# Fitting a charged minibinder to an LRAT domain-containing protein

The site on this LRAT domain-containing protein from Gammaproteobacteria mixes two kinds of chemistry. Exposed hydrophobic side chains lie among charged and polar groups, so a binder must cover the former while leaving the latter with partners or water. All structures and binding outcomes here are computed predictions, with no assay behind them.

Target sequence: MSFLIGPFLKSFIDNVIKDTVIPVKGSVVYCGLFGYAEHSGIYIGDNKIVHLDGSGIIEVVSPQQFIERLSGLNPAMSIYVSCNGSSATGTNTIAKRAKKMVGKSRKYHVILDNCHQFTSGCITGNFDNADNFLWMLKSTAGNKLSTNKWRVWERKYSS

Starting binder: QRRDRDDDRNDADDAEDRRRNRAMLLALLRDLRARARDPRLSRRARREARRRIVRARRILRGVDA

Predicted complex (target, then binder):
């Protein structure tokens, strides 16, 4: 019986090593547990993310704080970054829009008025949108930010 | 086989997430409709429930489109 260990190992190495990325200003980021608990925000540079917190406050957090707000004690959770192929997508315009919102309050409801709606608003400039689920946000990033892949943020290799 | 790639997780799980999100939204709508009809709640609370129904249906149209 021929066992294809080599191709599988290369595929796993390629997916792990080649599929990591460092975000750029205005990149969309998310973390989540396979659709059970999902959270998104905007990378603004300098290892900082702007997000709408569950308290209804738009704030700046570190990548670790971003994960902790969702998972509590699961520090191994990956953060995914919007990409076109192997390169992170994002614009300075999106980062500036997110920064201008810091310190403001919004209604928060896990379904009706949530972080994904805020994140989509940063992409498009329309914060009165209905992109309240992660897959809708991904569609908007595809259409508006040329995003066709989501790759793991390699935080050990900060640039 | 796409399960060995980062984007396999994103694509395949998006379809399952869509079904789960739709079910959650329909359950929320059921609760909001019950609240909007509940005479034990204040007029303000029933009005807020109706506003949330409108919001939820808008999101549902996006799910079903």
């Amino acid at each position: 019986m021929s066992f294809l260990i080599g191709p599988f190992l290369k595929s796993f190495i390629d997916n792990v090593i080649k599929d990591t990325v460092i975000p750029v200003k205005g990149s969309v980021v998310y973390c989540g547990l396979f659709g059970y608990a999902e959270h998104s925000g905007i990378y603004i540079g300098d290892n900082k993310i702007v997000h709408l917190d569950g308290s209804g406050i738009i704030e700046v957090v570190s990548p670790q704080q971003f994960i902790e707000r969702l998972s509590g004690l699961n520090p191994a959770m990956s953060i995914y970054v919007s990409c076109n192929g192997s390169s992170a997508t994002g614009t300075n315009t999106i980062a500036k829009r997110a920064k201008k919102m810091v310190g403001k309050s919004r209604k928060y409801h896990v379904i009706l008025d949530n972080c994904h709606q805020f994140t989509s608003g940063c992409i498009t400039g329309n914060f009165d949108n209905a992109d309240n689920f992660l897959w809708m946000l991904k569609s908007t990033a595809g259409n508006k930010l040329s995003t066709n892949k989501w790759r793991v943020w390699e935080r050990k290799y900060s640039s | 086989q796409r399960r060995d790639r980062d984007d396999d997780r994103n694509d395949a799980d998006d379809a399952e997430d869509r079904r789960r999100n739709r079910a959650m939204l329909l359950a929320l709508l059921r609760d909001l409709r019950a609240r909007a009809r509940d005479p034990r709640l204040s007029r303000r609370a029933r009005r807020e429930a109706r506003r949330r129904i409108v919001r939820a249906r808008r999101i549902l149209r996006g799910v079903d489109a």

The 65-residue binder has an N-terminal loop and two helices. Helix 1 runs past target W135, F133 and I111, helix 2 lies against target L112 and N132, and the loop reaches target K149. Each round mutates the current lead, initially this starting binder. Mutated positions always belong to the binder.

## The loop and the polar rim

In round 1, D4→P/R58→Q is predicted to bind on a level with the current lead. Loop position 4 goes from no steady contact to grazing target V152. On helix 2, glutamine loses arginine's salt bridge to target D128 but keeps the backbone hydrogen bond and the packing on A130. That bridge seems dispensable, though new contacts elsewhere may compensate. Neither mutation is kept.

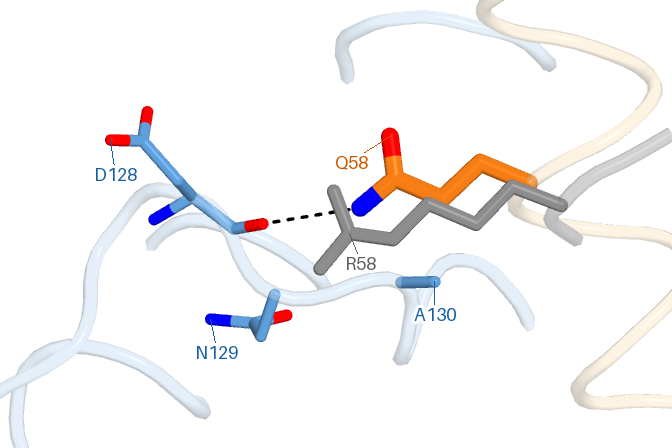
R58→Q beside target D128, N129 and A130, with the old side chain gray, the new one orange and target residues blue. Here and below, any dashes link polar atoms that lie close in one sampled model; the discussion ignores those that don't recur across predictions.

Round 2, D13→A/D17→N, brings no real change in predicted binding. On helix 1, position 13 gives up a faint touch on target F34. N17 removes a negative charge near target E38 and packs on G35, but easing this repulsion does not earn the pair a place.

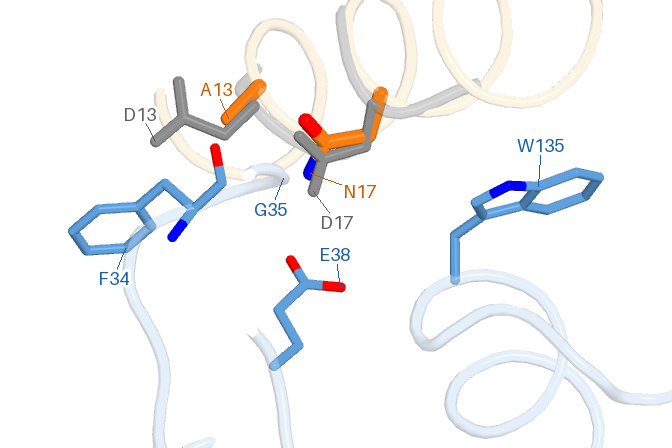
D13→A/D17→N with target F34, G35, E38 and W135.

Round 3, D4→V/R9→K, leaves modelled binding essentially unaltered, and the lead stands. Valine finds no steady partner, while lysine loses R9's packing on target F34, suggesting that this loop contact contributes little.

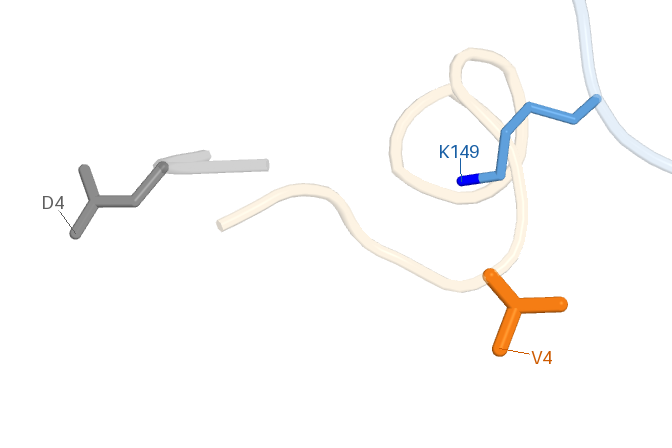
D4→V near target K149, with the old binder laid onto the new pose.

For round 4, R5→L/D6→P, the computed outcome is flat. Position 5 trades packing on target N15 for a brush with D19. Proline removes D6's unfavorable charge near target D19 and packs on Y80. The pose shifts, making these exchanges hard to separate, and neither is retained.

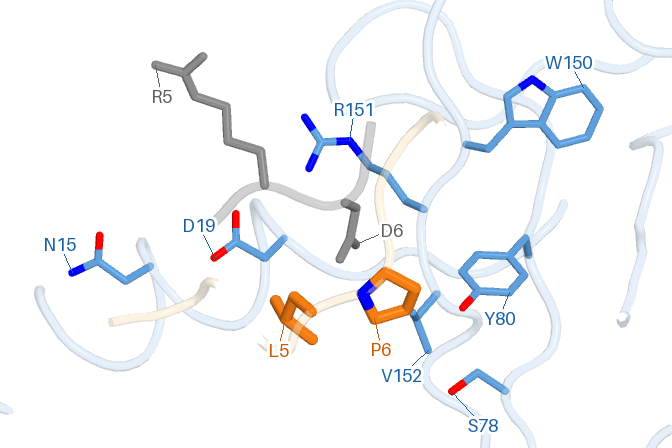
R5→L/D6→P among target N15, D19, Y80, W150 and V152.

## The helices around target L112

The round 5 variant, R20→F/L28→R, loses much of its predicted affinity and has no reliable pose. In the lead's helix 1, R20 hydrogen-bonds to the backbone of target G35, and L28 packs on I111 and L112. Phenylalanine cannot supply that bond, and arginine brings charge to a hydrophobic patch. Either could sink this discarded pair.

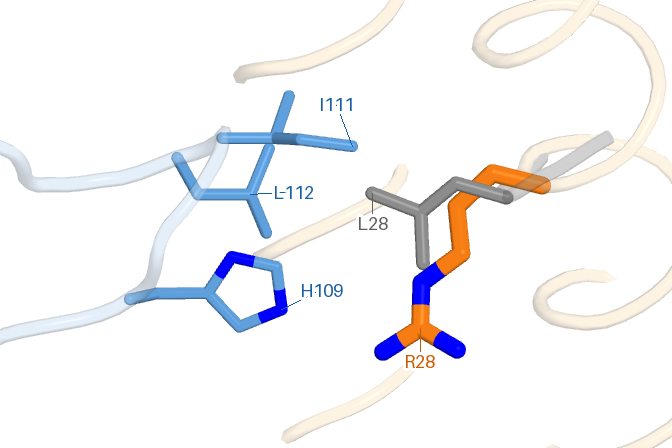
L28→R near target H109, I111 and L112, with the variant laid onto the earlier pose.

In round 6, R55→G/I59→V falls far below the current lead in predicted binding and is dropped, with no trustworthy pose. R55 normally reaches from helix 2 to hydrogen-bond with target Q117, N132 and the backbones of L112 and N129. Glycine erases that network and tends to destabilize helices, while valine shortens a side chain resting on target L112, N132 and F133.

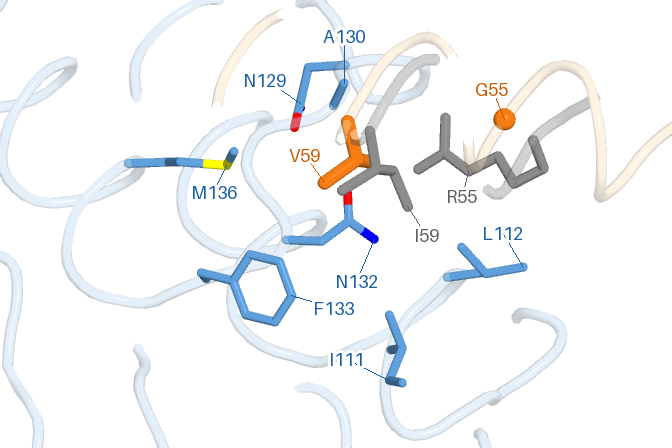
R55→G/I59→V facing target L112, N129, N132 and F133.

Round 7, N10→E/R52→M, decreases predicted binding and is set aside. Loop residue E10 turns a slight contact with target K138 into a salt bridge, and M52 on helix 2 still packs on target L112. These contacts do not explain the decline, and a new salt bridge is no guarantee of progress.

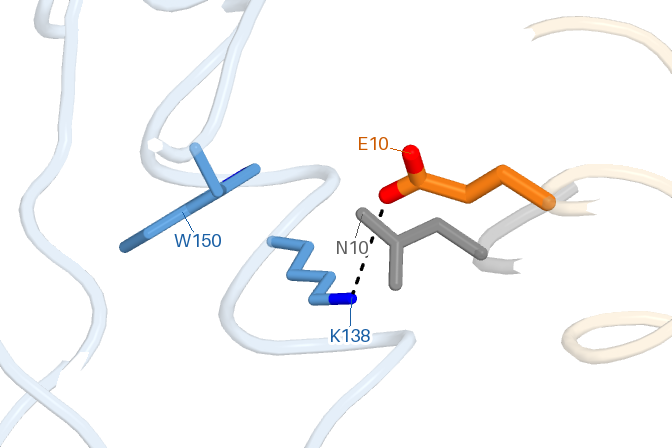
N10→E near target K138 and W150, with the old binder laid onto the new pose.

## The loop and the far end of helix 2

Round 8, D8→G/R58→F, produces tighter modelled binding and becomes the current lead. Position 8 has no steady target contact before or after. F58 gives up both polar links to target D128 but packs on A130, consistent with round 1's hint that charge is optional here. The ring may cover that surface better, or glycine may let the loop settle; the pair cannot tell us which. Elsewhere, binder R55 gains a salt bridge to target D113, as it also does in several unretained variants, and binder I59 leaves target F133.

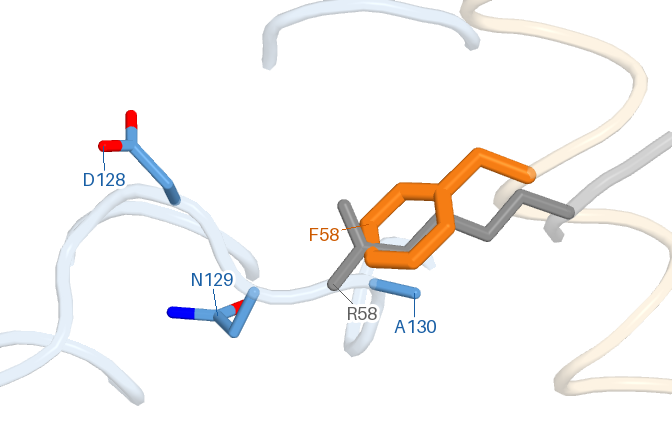
R58→F beside target D128, N129 and A130.

For round 9, R5→N/R9→Y, the computed outcome is negative, so the lead stays. In this lead, R5 packs on target D19 and forms a backbone-to-backbone hydrogen bond with V152, whereas N5 only skims W150. Y9 removes a positive charge near target K138 but makes little contact. Losing the loop's attachment plausibly outweighs that relief.

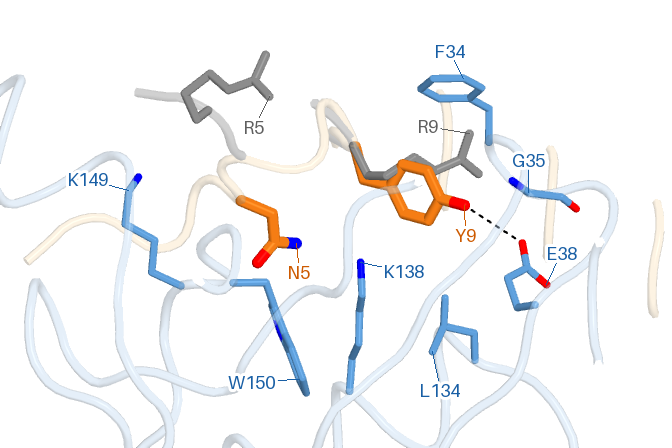
R5→N/R9→Y near target F34, K138, K149 and W150, with the old binder laid onto the new pose.

The round 10 variant, R5→S/V63→Q, loses predicted affinity and is not kept. Serine also lacks R5's contacts, merely grazing target K149. Q63 meets target F133, W135 and M136 as valine does, but places a polar amide on hydrophobic surface. Binder N21 also loses its hydrogen bond to target W135, so several causes are possible.

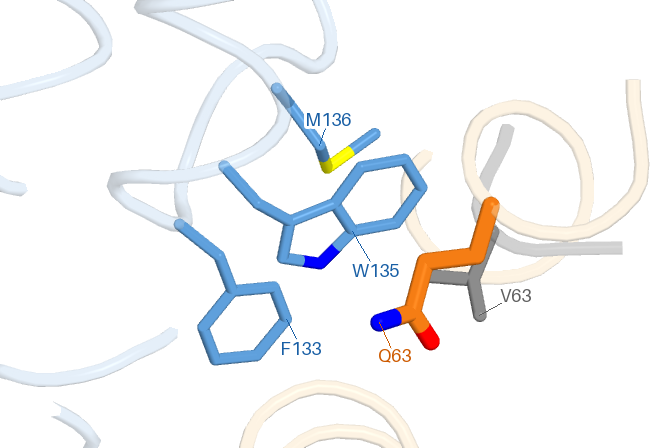
V63→Q against target F133, W135 and M136.

## Target I111, L112 and F133, and the loop

In round 11, R18→F/M24→W ranks below the current lead in predicted binding and is dropped. On helix 1, F18 preserves packing on target W135, and W24 extends methionine's contact with target I111 to V110. Binder D17 now sits near the like-charged target E38, perhaps because the rings displace the helix, but the cause is uncertain.

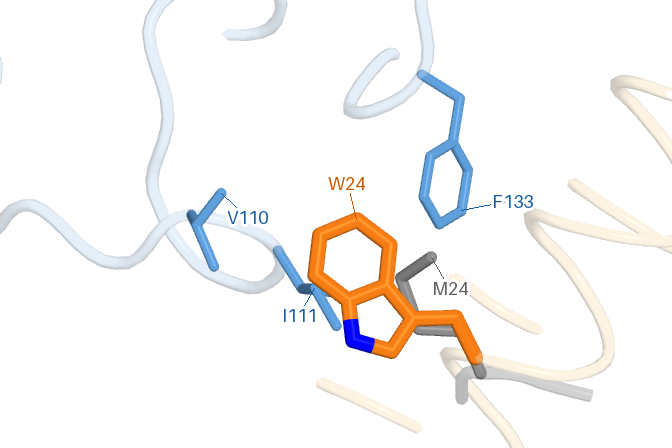
M24→W beside target V110, I111 and F133.

Round 12, L28→I/I59→V, lowers predicted binding, leaving the lead in place. I28 retains target I111 and V59 retains target N132, but both lose L112. Binder A56 picks up that leucine, apparently without making up the difference. Even conservative changes in branching and length seem to matter here.

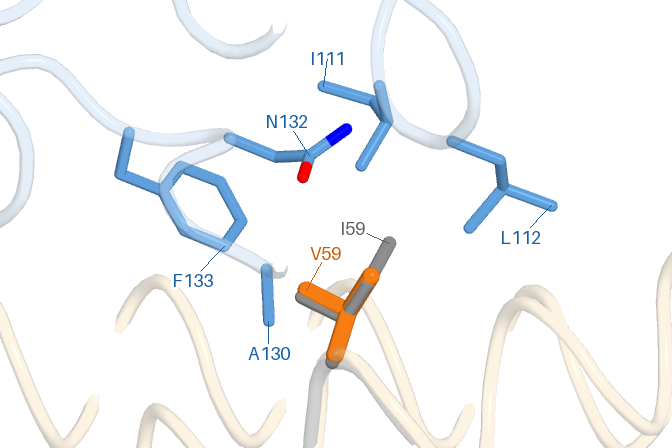
I59→V with target I111, L112, N132 and F133.

Round 13, R5→M/R52→F, produces much weaker modelled binding and is rejected. M5 loses the contacts with target D19 and V152, only brushing N148 and W150. F52 adds target H109 to its L112 contact, while binder R55 stops packing on L112. The ring may disturb its neighbor, compounding the loop's loss.

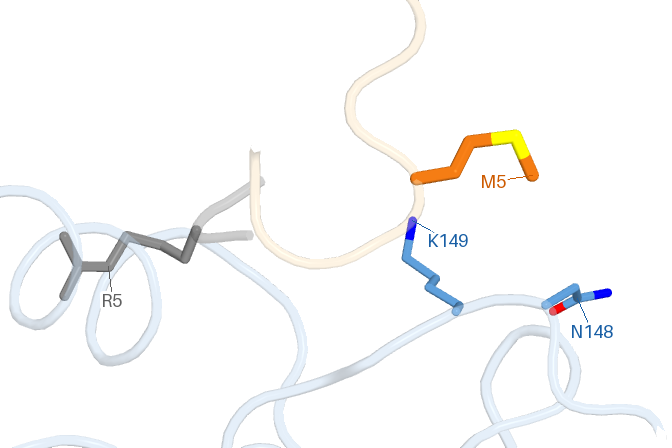
R5→M near target N148 and K149, with the old binder laid onto the new pose.

For round 14, R5→S/N21→I, the computed outcome is strongly negative, with no dependable pose, and the lead stands. N21 on helix 1 normally packs on target F133 and hydrogen-bonds to W135, a bond isoleucine's side chain cannot make. R5→S costs less in round 10, which points toward N21, although the partner mutations differ.

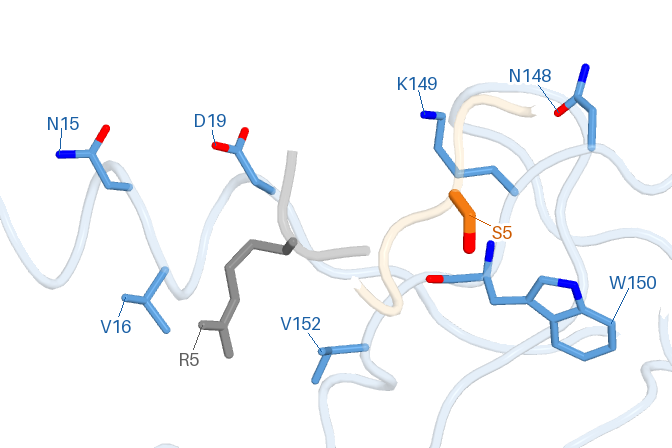
R5→S near target D19, W150 and V152, with the variant laid onto the earlier pose.

The round 15 variant, R52→W/I59→F, suffers a large loss of predicted affinity and is discarded without a credible pose. Both original side chains pack on target L112, flanking binder R55. Two bulky rings may crowd that arrangement.

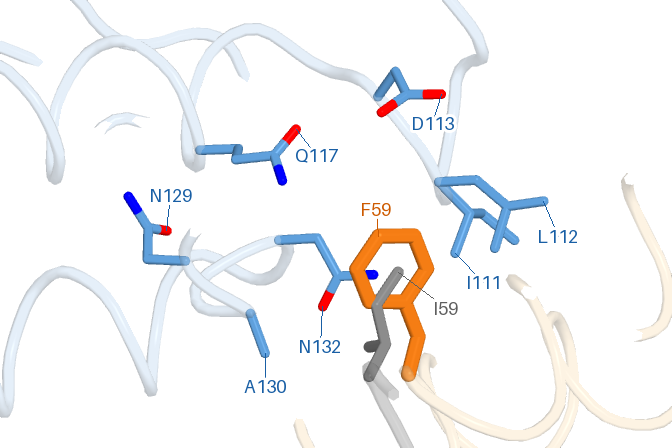
I59→F near target L112, Q117, N129 and N132.

## Around target W135 and K149

In round 16, R9→Y/D14→E rises above the current lead in predicted binding and replaces it. Y9 exchanges repulsion from target K138 for packing on W135. On helix 1, the longer E14 packs on the same tryptophan that aspartate scarcely reaches. R9→Y also appears in the weaker round 9 variant, so any benefit from tyrosine may depend on keeping R5 or adding E14.

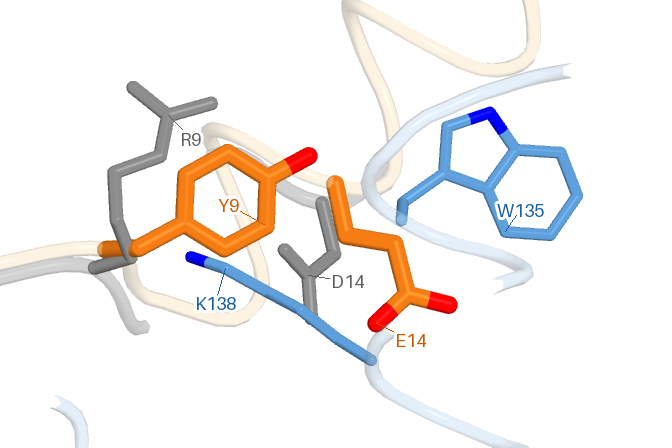
R9→Y/D14→E with target W135 and K138.

Round 17, D6→E/R18→W, sharply decreases predicted binding, yields no convincing pose and is not kept. D6 now forms a salt bridge with target K149, which a longer acid could misalign, although proline is tolerated here in round 4's different setting. Tryptophan at 18 may crowd target W135, echoing the decline in the R18→F pair.

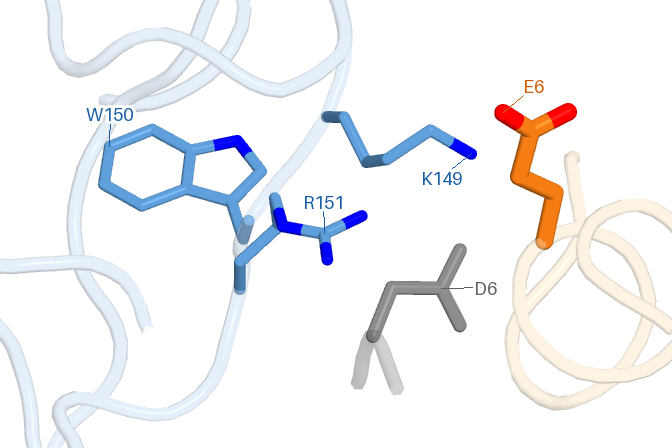
D6→E near target K149, W150 and R151, with the variant laid onto the earlier pose.

## What the target asks of a binder

The best design is the round 16 lead, carrying D8→G/R9→Y/D14→E/R58→F. Its interface is confidently modelled, and its predicted binding is far better than the starting binder's.

Final binder: QRRDRDDGYNDADEAEDRRRNRAMLLALLRDLRARARDPRLSRRARREARRRIVRARFILRGVDA

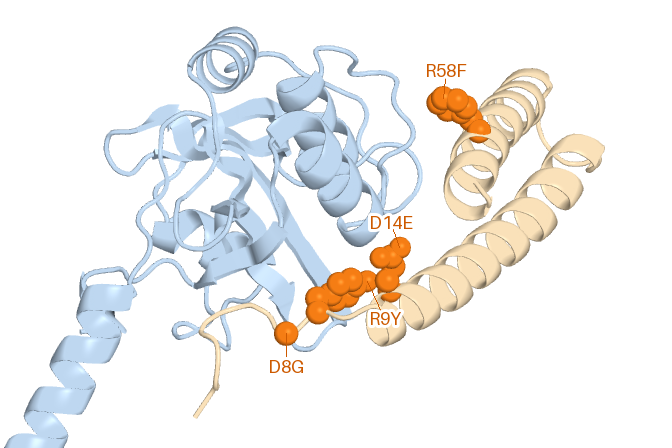
The whole final complex, with the target pale blue, the binder pale orange and the changed side chains as orange spheres.

The predictions favor a close-fitting aliphatic core: binder M24, L28 and I59 against target I111 and L112, and L25 and V63 against target F133. Polar groups belong where they have partners, with binder N21 bonding to target W135 and R55 engaging target D113, Q117, N132 and nearby backbone. The flexible binder R18 and R52 are worth preserving, while Y9 and E14 add cover on target W135 and F58 rests on target N129 and A130.

In the loop, the models favor binder R5 beside target V152 and E154, D6 paired with target K149, and D7 bonding to target Y30, K138 and the W150 backbone. Because every mutation comes in a pair, individual preferences remain inferences. They argue against rings at binder positions 18, 24, 52 and 59, against shortening I59, against polar replacements for L28 or V63, and against removing the hydrogen-bonding side chains at 20, 21 and 55.